# Mutating a helical minibinder against a Solirubrobacter DUF4402 protein

The target is a DUF4402 domain-containing protein from the bacterium Solirubrobacter.

Target sequence: MRKLIATLAALMLLAPAAAEARTYGATTLTLDPGAVAALTGLGVTPAPIAPAAATPDGALAFPITNKPFGALLSGTIRHSGGISLTAGATTVKLETFWIDPMRRQLTALVGGARVPILALDFSRTRVGLGGGTLRLGPVGGSLTAVAAGALDSAFGLAPGTIPPGLKLGDATVRYRLF

Its binding site combines loops, strands and a little helix, and faces a 70-residue minibinder with two helices.

Starting binder sequence: SDEEARENREMMRVIREMIRELERELRELERALEEGDGDSEELREMIRIVRELIEELEKDLEELERELAQ

The two are predicted to dock like this:
């Protein structure tokens, strides 16, 4: 018991900490309960890919990796980590999320290719600024036709099983400006 | 289209809210610099950051206004 605890502590001390990666805040994604139910009914289990992590309240947090200059609305808000989707022996990884507000789009790397994943909805979005952090949310996210089709294909589902436009959830961006 | 126009107006509202928040922060930072509250070099950098972001957002707002006028 003591040897395992000491070994784990030593590994934690030697491992590169997430703090070595520069972060400029985080975006949290709160999944829509209907979307969770639909995915669960299809046998699909989502999980965070490090350095993304579940929050205590069940959302997923993705560190922001780029400075805000040229990124807010005229560029992309870029993140590390991702989400894995697993059904049976098949896992699809969605990594390196970019939010492009002017295109109203969130993209991810899937198998090395950048794919539009979510159409973004700013109709309910509010803005706050405090402690040097800009808060932007909620931003609604609904599955694109491209992503829905890719997921159907990857999981061997009939085309149209995962509906394009499925509301996946709401994101809140907390961008550290200084 | 009507949908595109609505989406552009929604984004313009968000941009205006961002500018308003940043302008308020800018005034607070300028006041702190004038009063000597805190590290002047840090305050000047924060002021530069905020001014640059406001300028970027004003350009984005102008672009959306042009698109809406079409």
């Amino acid at each position: 018991m003591r040897k395992l605890i000491a070994t784990l502590a030593a590994l934690m001390l030697l491992a590169p900490a997430a703090a070595e990666a520069r972060t400029y805040g985080a975006t949290t994604l709160t999944l829509d309960p209907g979307a969770v139910a639909a995915l669960t009914g299809l046998g699909v289990t989502p999980a965070p890919i490090a350095p993304a992590a579940a929050t205590p309240d069940g959302a997923l947090a993705f560190p922001i990796t780029n400075k805000p200059f040229g990124a807010l609305l005229s560029g992309t808000i870029r993140h590390s980590g991702g989400i894995s989707l697993t059904a049976g022996a098949t896992t699809v990884k969605l990594e390196t999320f970019w939010i492009d507000p002017m295109r109203r789009q969130l993209t991810a790397l899937v198998g090395g290719a950048r794919v539009p994943i979510l159409a973004l909805d700013f109709s309910r979005t509010r803005v706050g600024l405090g402690g040097g952090t800009l808060r932007l949310g909620p931003v609604g996210g609904s599955l694109t036709a491209v992503a829905a089709g890719a997921l159907d294909s990857a999981f061997g589902l009939a085309p149209g099983t995962i509906p394009p436009g499925l509301k996946l959830g709401d994101a809140t961006v907390r961008y550290r400006l200084f | 289209s009507d949908e595109e126009a609505r989406e552009n107006r929604e984004m313009m509202r968000v941009i205006r809210e961002m500018i308003r928040e940043l302008e308020r922060e800018l005034r607070e930072l300028e006041r702190a610099l004038e009063e000597g509250d805190g590290d002047s070099e840090e305050l000047r950098e924060m002021i530069r950051i905020v001014r640059e972001l406001i300028e970027e957002l004003e350009k984005d707002l102008e672009e959306l206004e042009r698109e809406l006028a079409q």

Much of the target site is hydrophobic, including Phe69, Leu73, Met102, Phe122, Val127, Leu129 and Phe178. Arg104, Asp121 and Arg126 supply charges, and the stretch from Phe122 to Val127 offers backbone groups for hydrogen bonds.

All structures and binding changes described here are computational predictions, not measurements. Each variant is made from the reference, the best design so far, and compared with it. The starting binder is the first reference, and all mutations are in the binder.

## E10K

Problem: Binder Glu10, in the first helix, rests against target Ser123, near the likewise negative Asp121. What happens when lysine reverses its charge?

Solution: The result is a predicted loss. Lys10 still meets Ser123, while binder Glu7 loses its backbone hydrogen bond to target Arg104 and binder Met18 leaves target Leu73. These shifts do not clearly explain why relieving an apparent repulsion is unfavorable.

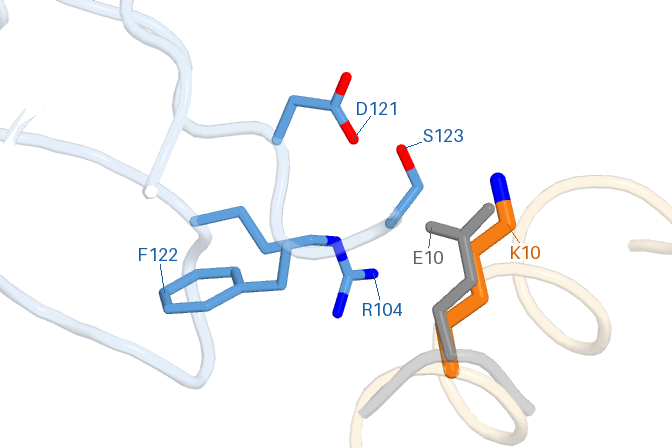
E10K near target Arg104, Asp121, Phe122 and Ser123, with the old side chain gray, the new one orange and target residues blue. Dashes in these pictures mark polar contacts in a single prediction; the text counts only contacts that most of the models share.

## M18R

Problem: Binder Met18, midway along the first helix, lies against target Leu73, Val127, Leu134 and Leu136. How does arginine fare here?

Solution: It is predicted to be severely damaging. The binder can no longer be placed reliably on the target, probably because a long, charged side chain is hard to bury among these hydrocarbon groups.

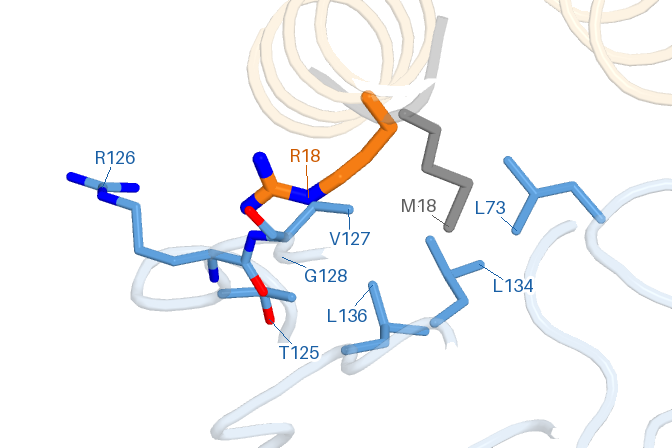
M18R overlaid on the reference pose, with target residues including Leu73, Val127, Leu134 and Leu136.

## M11F

Problem: In the first helix, binder Met11 contacts target Leu73, Pro101 and Phe122. What does phenylalanine do in its place?

Solution: The mutation is predicted to be tolerated, and the reference stays. Phe11 keeps those partners and adds target Met102, but binder Met18 and Leu57 lose touch with Leu73. The added and lost contacts may cancel.

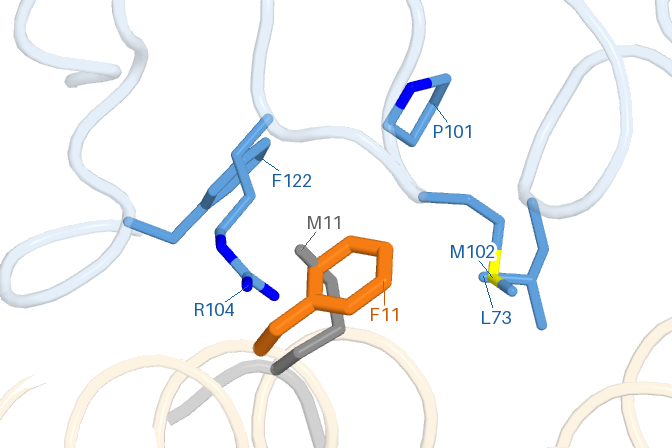
M11F beside target Leu73, Pro101, Met102 and Phe122.

## E25Y

Problem: Binder Glu25, in the first helix, leans on target Leu129 and Phe178. How does tyrosine compare?

Solution: The two are about level by the score, so Glu25 remains. Tyr25 meets the same residues, suggesting that glutamate's methylene groups already provide what contact is useful here.

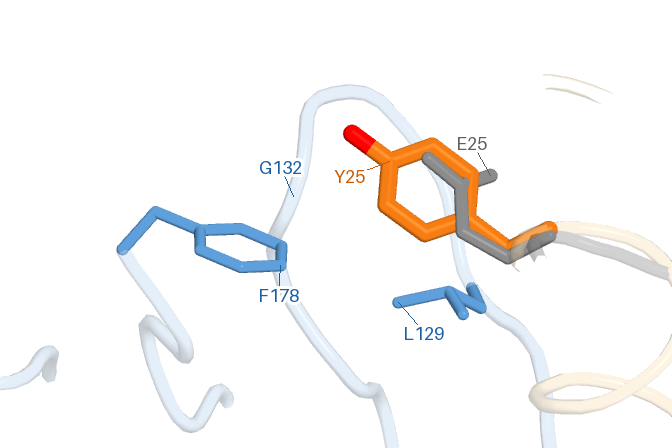
E25Y with target Leu129, Gly132 and Phe178.

## L29P

Problem: Late in the first helix, binder Leu29 only grazes target Phe178. What follows from a change to proline?

Solution: The variant comes out behind in the prediction. Pro29 has no lasting target contact, binder Glu21 and Leu22 gain contact with target Leu129, and the hydrogen bond from binder Glu7 to target Arg104 disappears. Proline lacks the amide hydrogen that helices rely on, so it probably distorts this one.

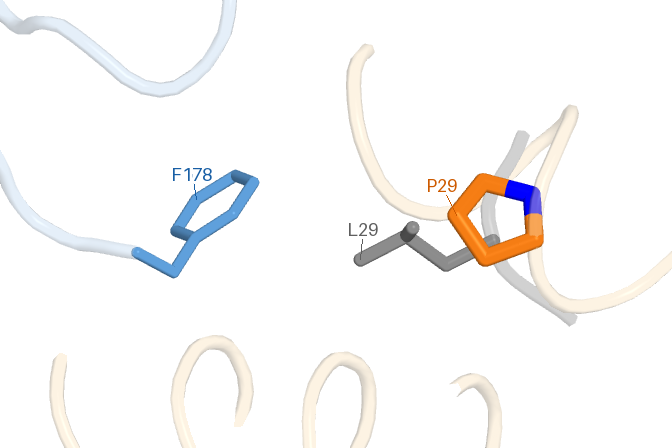
L29P with target Phe178.

## L29V

Problem: Suppose the same Leu29, at the fringe of target Phe178, becomes valine. What is the effect?

Solution: Valine is predicted to be harmless, but is not adopted. It makes no persistent target contact, which suggests that leucine's light touch contributes little and that proline's cost lies in the backbone.

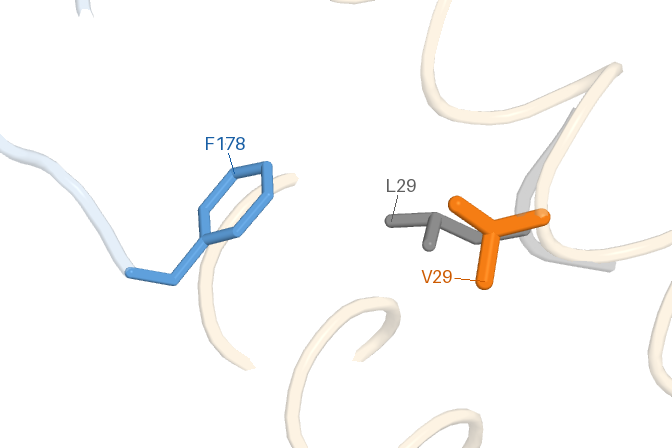
L29V with target Phe178.

## R24M

Problem: Binder Arg24, in the first helix, just brushes target Leu129. Does methionine change the picture?

Solution: There is no appreciable predicted gain or loss, and the reference stands. Met24 finds no stable target partner, so its hydrophobicity apparently goes unused.

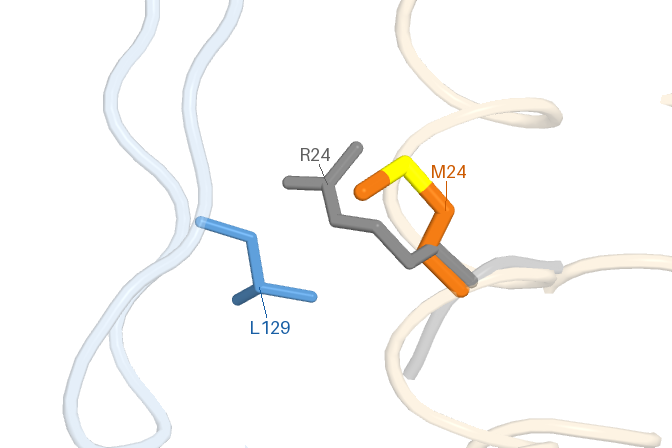
R24M with target Leu129.

## L29R

Problem: Binder Leu29, with its marginal contact to target Phe178, now becomes arginine. How is a charge received here?

Solution: The variant roughly ties with the reference in the prediction and is set aside. Arg29 also only skims Phe178, presumably leaving its charge in water.

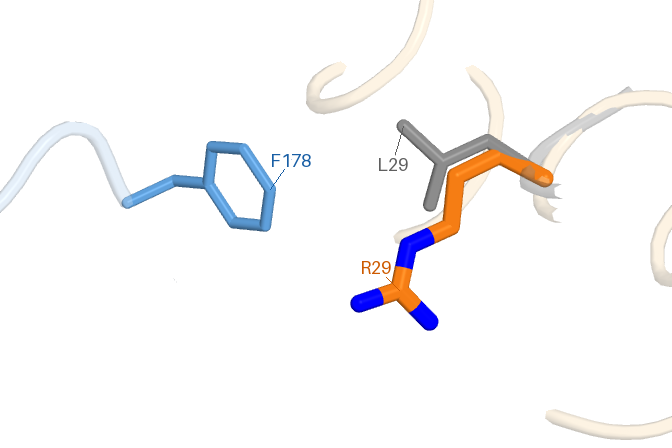
L29R with target Phe178.

## V14S

Problem: Binder Val14, in the first helix, sits against target Thr125. What happens with serine?

Solution: The predicted loss is large. No dependable bound arrangement emerges, so new contacts cannot be assigned. Target Phe122, Val127 and Leu136 lie near valine, and a small polar side chain probably covers this hydrophobic surface poorly.

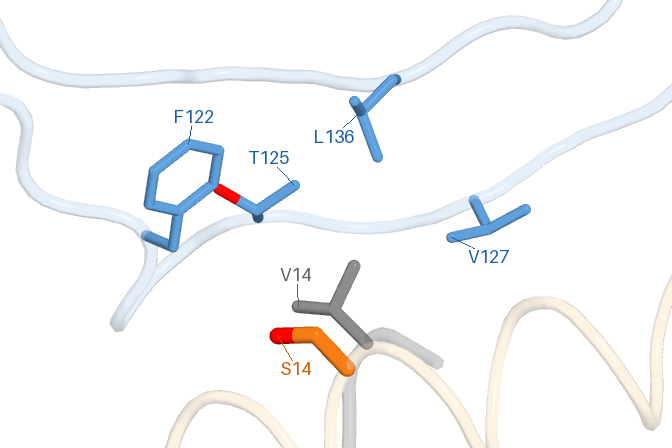
V14S with target Phe122, Thr125, Val127 and Leu136.

## L64H

Problem: Toward the end of the second helix, binder Leu64 touches target Met102. How does histidine perform?

Solution: It is inferior by the score. His64 still reaches Met102, but a polar ring is likely a poorer match for methionine than leucine is. Keeping a contact need not preserve its value.

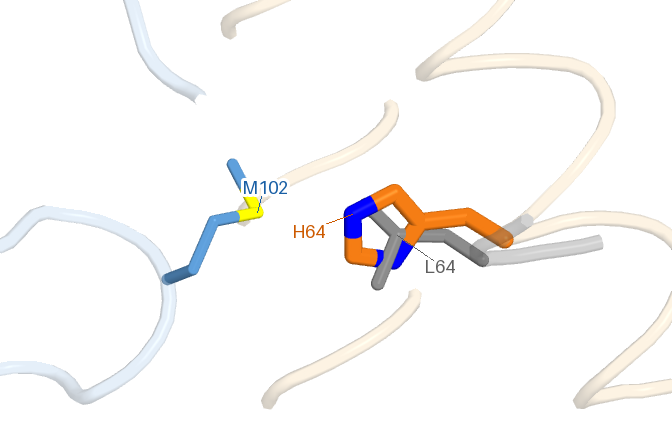
L64H with target Met102.

## M11G

Problem: Binder Met11 lies among target Leu73, Pro101 and Phe122. What results when glycine replaces it?

Solution: This is predicted to be very harmful. The binder adopts a different pose, in which Gly11 only faintly contacts target Phe178. Since phenylalanine is tolerated, the original placement seems to depend on hydrophobic bulk here, though glycine may also loosen the helix.

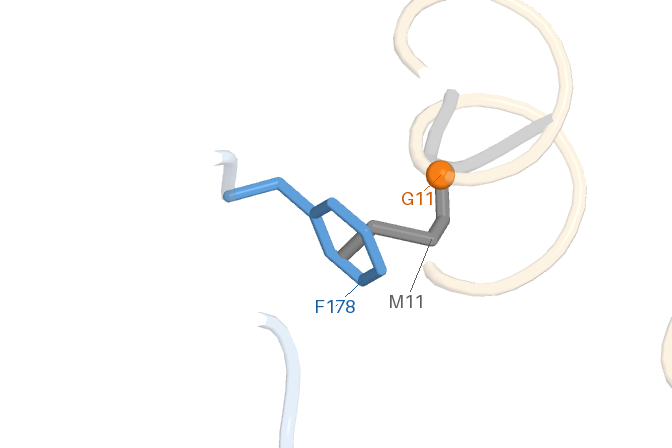
M11G with target Phe178, the reference binder superimposed on the variant's pose.

## M18A

Problem: Binder Met18 contacts target Leu73, Val127, Leu134 and Leu136. What results when alanine replaces it?

Solution: The variant comes out ahead in the prediction and becomes the reference. Ala18 retains only Val127, and binder Ile15 loses contact with Leu73. Fewer contacts do not explain a gain, but a small, helix-favoring residue may let the binder settle with less strain. That would also fit the result for bulky, charged arginine.

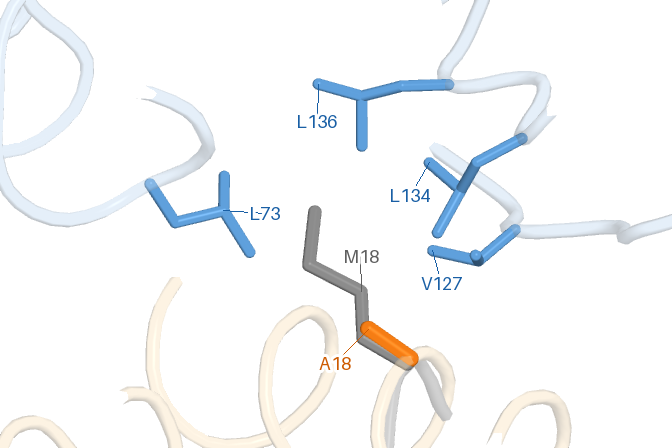
M18A with target Leu73, Val127, Leu134 and Leu136.

## D37N

Problem: Binder Asp37, in the loop between the helices, has no regular target partner. Does neutralizing it to asparagine matter?

Solution: The mutation is predicted to be neutral and is not kept. Asn37 likewise makes no sustained contact, so the charge here appears unimportant.

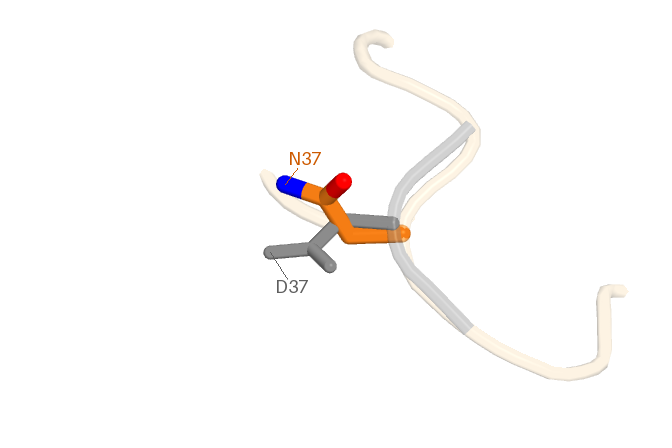
Close-up of D37N in the binder.

## E7G

Problem: Early in the first helix, binder Glu7 lies against target Arg104 and hydrogen-bonds to it through the binder backbone. How does glycine fare?

Solution: It is predicted to be advantageous, and E7G joins M18A in the reference. Gly7 hardly reaches Arg104, so the local contacts offer no clear explanation. Removing the side chain may give neighboring residues room to adjust.

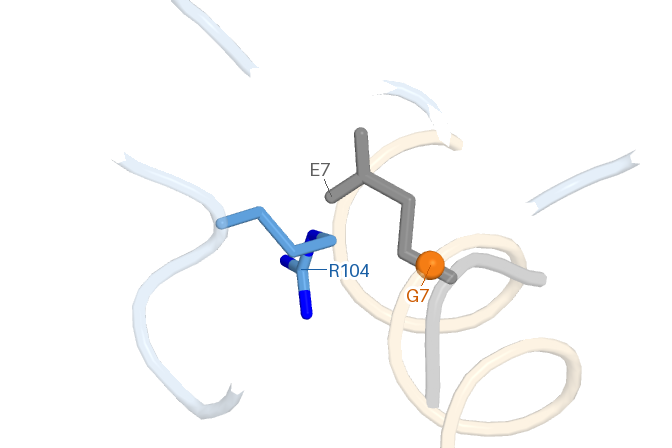
E7G with target Arg104.

## E56A

Problem: In the second helix, binder Glu56 touches target Gly70 and hydrogen-bonds to its backbone and to target Ser74. What does alanine do?

Solution: The variant is about equal by the score, and Glu56 stays. Ala56 makes no lasting contact and binder Leu53 leaves target Pro68. Binder Asp60, however, gains a hydrogen bond to the Ser74 backbone, which may compensate.

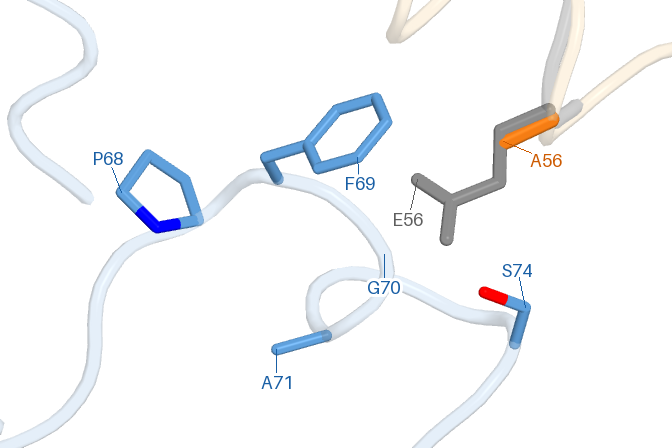
E56A with target Pro68, Phe69, Gly70 and Ser74.

## L22M

Problem: Binder Leu22, in the first helix, lightly touches target Leu129 and Leu177. How does methionine compare?

Solution: It is predicted to be tolerated, leaving the reference unchanged. Met22 reaches target Leu134, while binder Val50 and Leu57 pick up target Phe178 and Leu72, respectively. Binder Asp60 loses a hydrogen bond to target Ser74, perhaps offsetting the added packing.

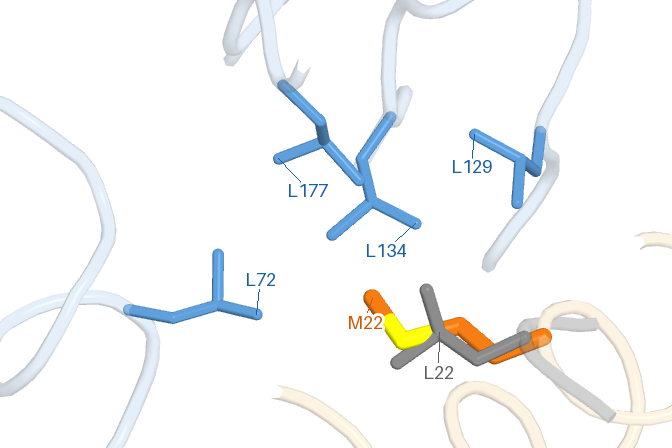
L22M with target Leu72, Leu129, Leu134 and Leu177.

## M46K

Problem: Binder Met46, in the second helix, rests on target Phe178. What is the effect of lysine?

Solution: Lysine brings a predicted gain and is carried forward. Lys46 still lies against Phe178, so the contact alone does not account for the difference. Its methylene chain may stand in for methionine while its positive tip interacts with water, the aromatic ring or the binder's many acidic residues.

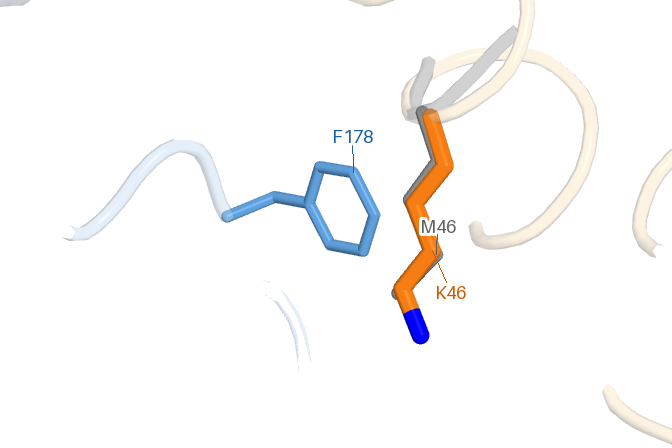
M46K with target Phe178.

## The design with E7G, M18A and M46K

The best design overall carries these three mutations and is far superior to the starting binder by the score.

Final binder sequence: SDEEARGNREMMRVIREAIRELERELRELERALEEGDGDSEELREKIRIVRELIEELEKDLEELERELAQ

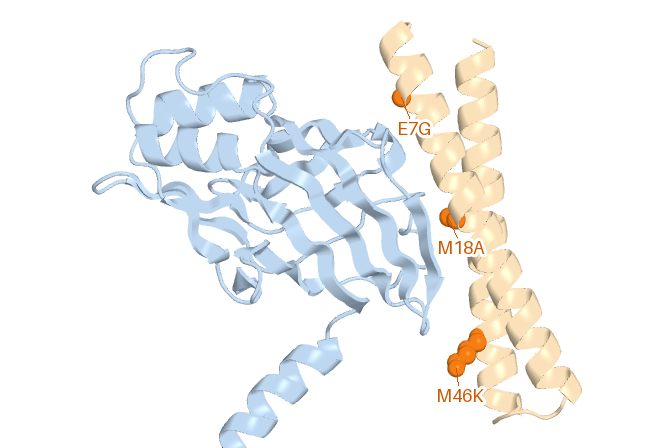
The final complex, with the target pale blue, the binder pale orange and the mutated positions E7G, M18A and M46K marked by orange spheres.

## What this target wants from a binder

The predictions favor a first helix with a large hydrophobic residue at position 11, methionine or phenylalanine, against target Pro101 and Phe122. They favor valine over serine at 14, small alanine at 18 against target Val127, and glycine over glutamate at 7.

Polar contacts flank these positions in the final model, although no variant tests them. Binder Arg13 hydrogen-bonds to the target backbone at Phe122, Ser123 and Thr125. Binder Glu17 forms a salt bridge with target Arg126 and bonds to the Val127 backbone. Binder Asn8 and Glu21 bond to target Arg104 and the Leu129 backbone, respectively.

On the second helix, the predictions prefer lysine at 46 against target Phe178 and leucine at 64 against target Met102. Between them, the untested binder residues Ile49, Val50, Leu53 and Leu57 cover target Phe69, Leu73, Leu177 and Phe178, while binder Asp60 bonds to target Ser74. Binder positions 22, 24, 25, 37 and 56 accept the replacements tried, without predicted benefit.

In the binder, the predictions argue against lysine at 10, glycine at 11, serine at 14, arginine at 18, proline at 29 and histidine at 64. Overall, they favor intact helices that present nonpolar side chains of fitting size to the hydrophobic center of the site, with charged groups around its edges.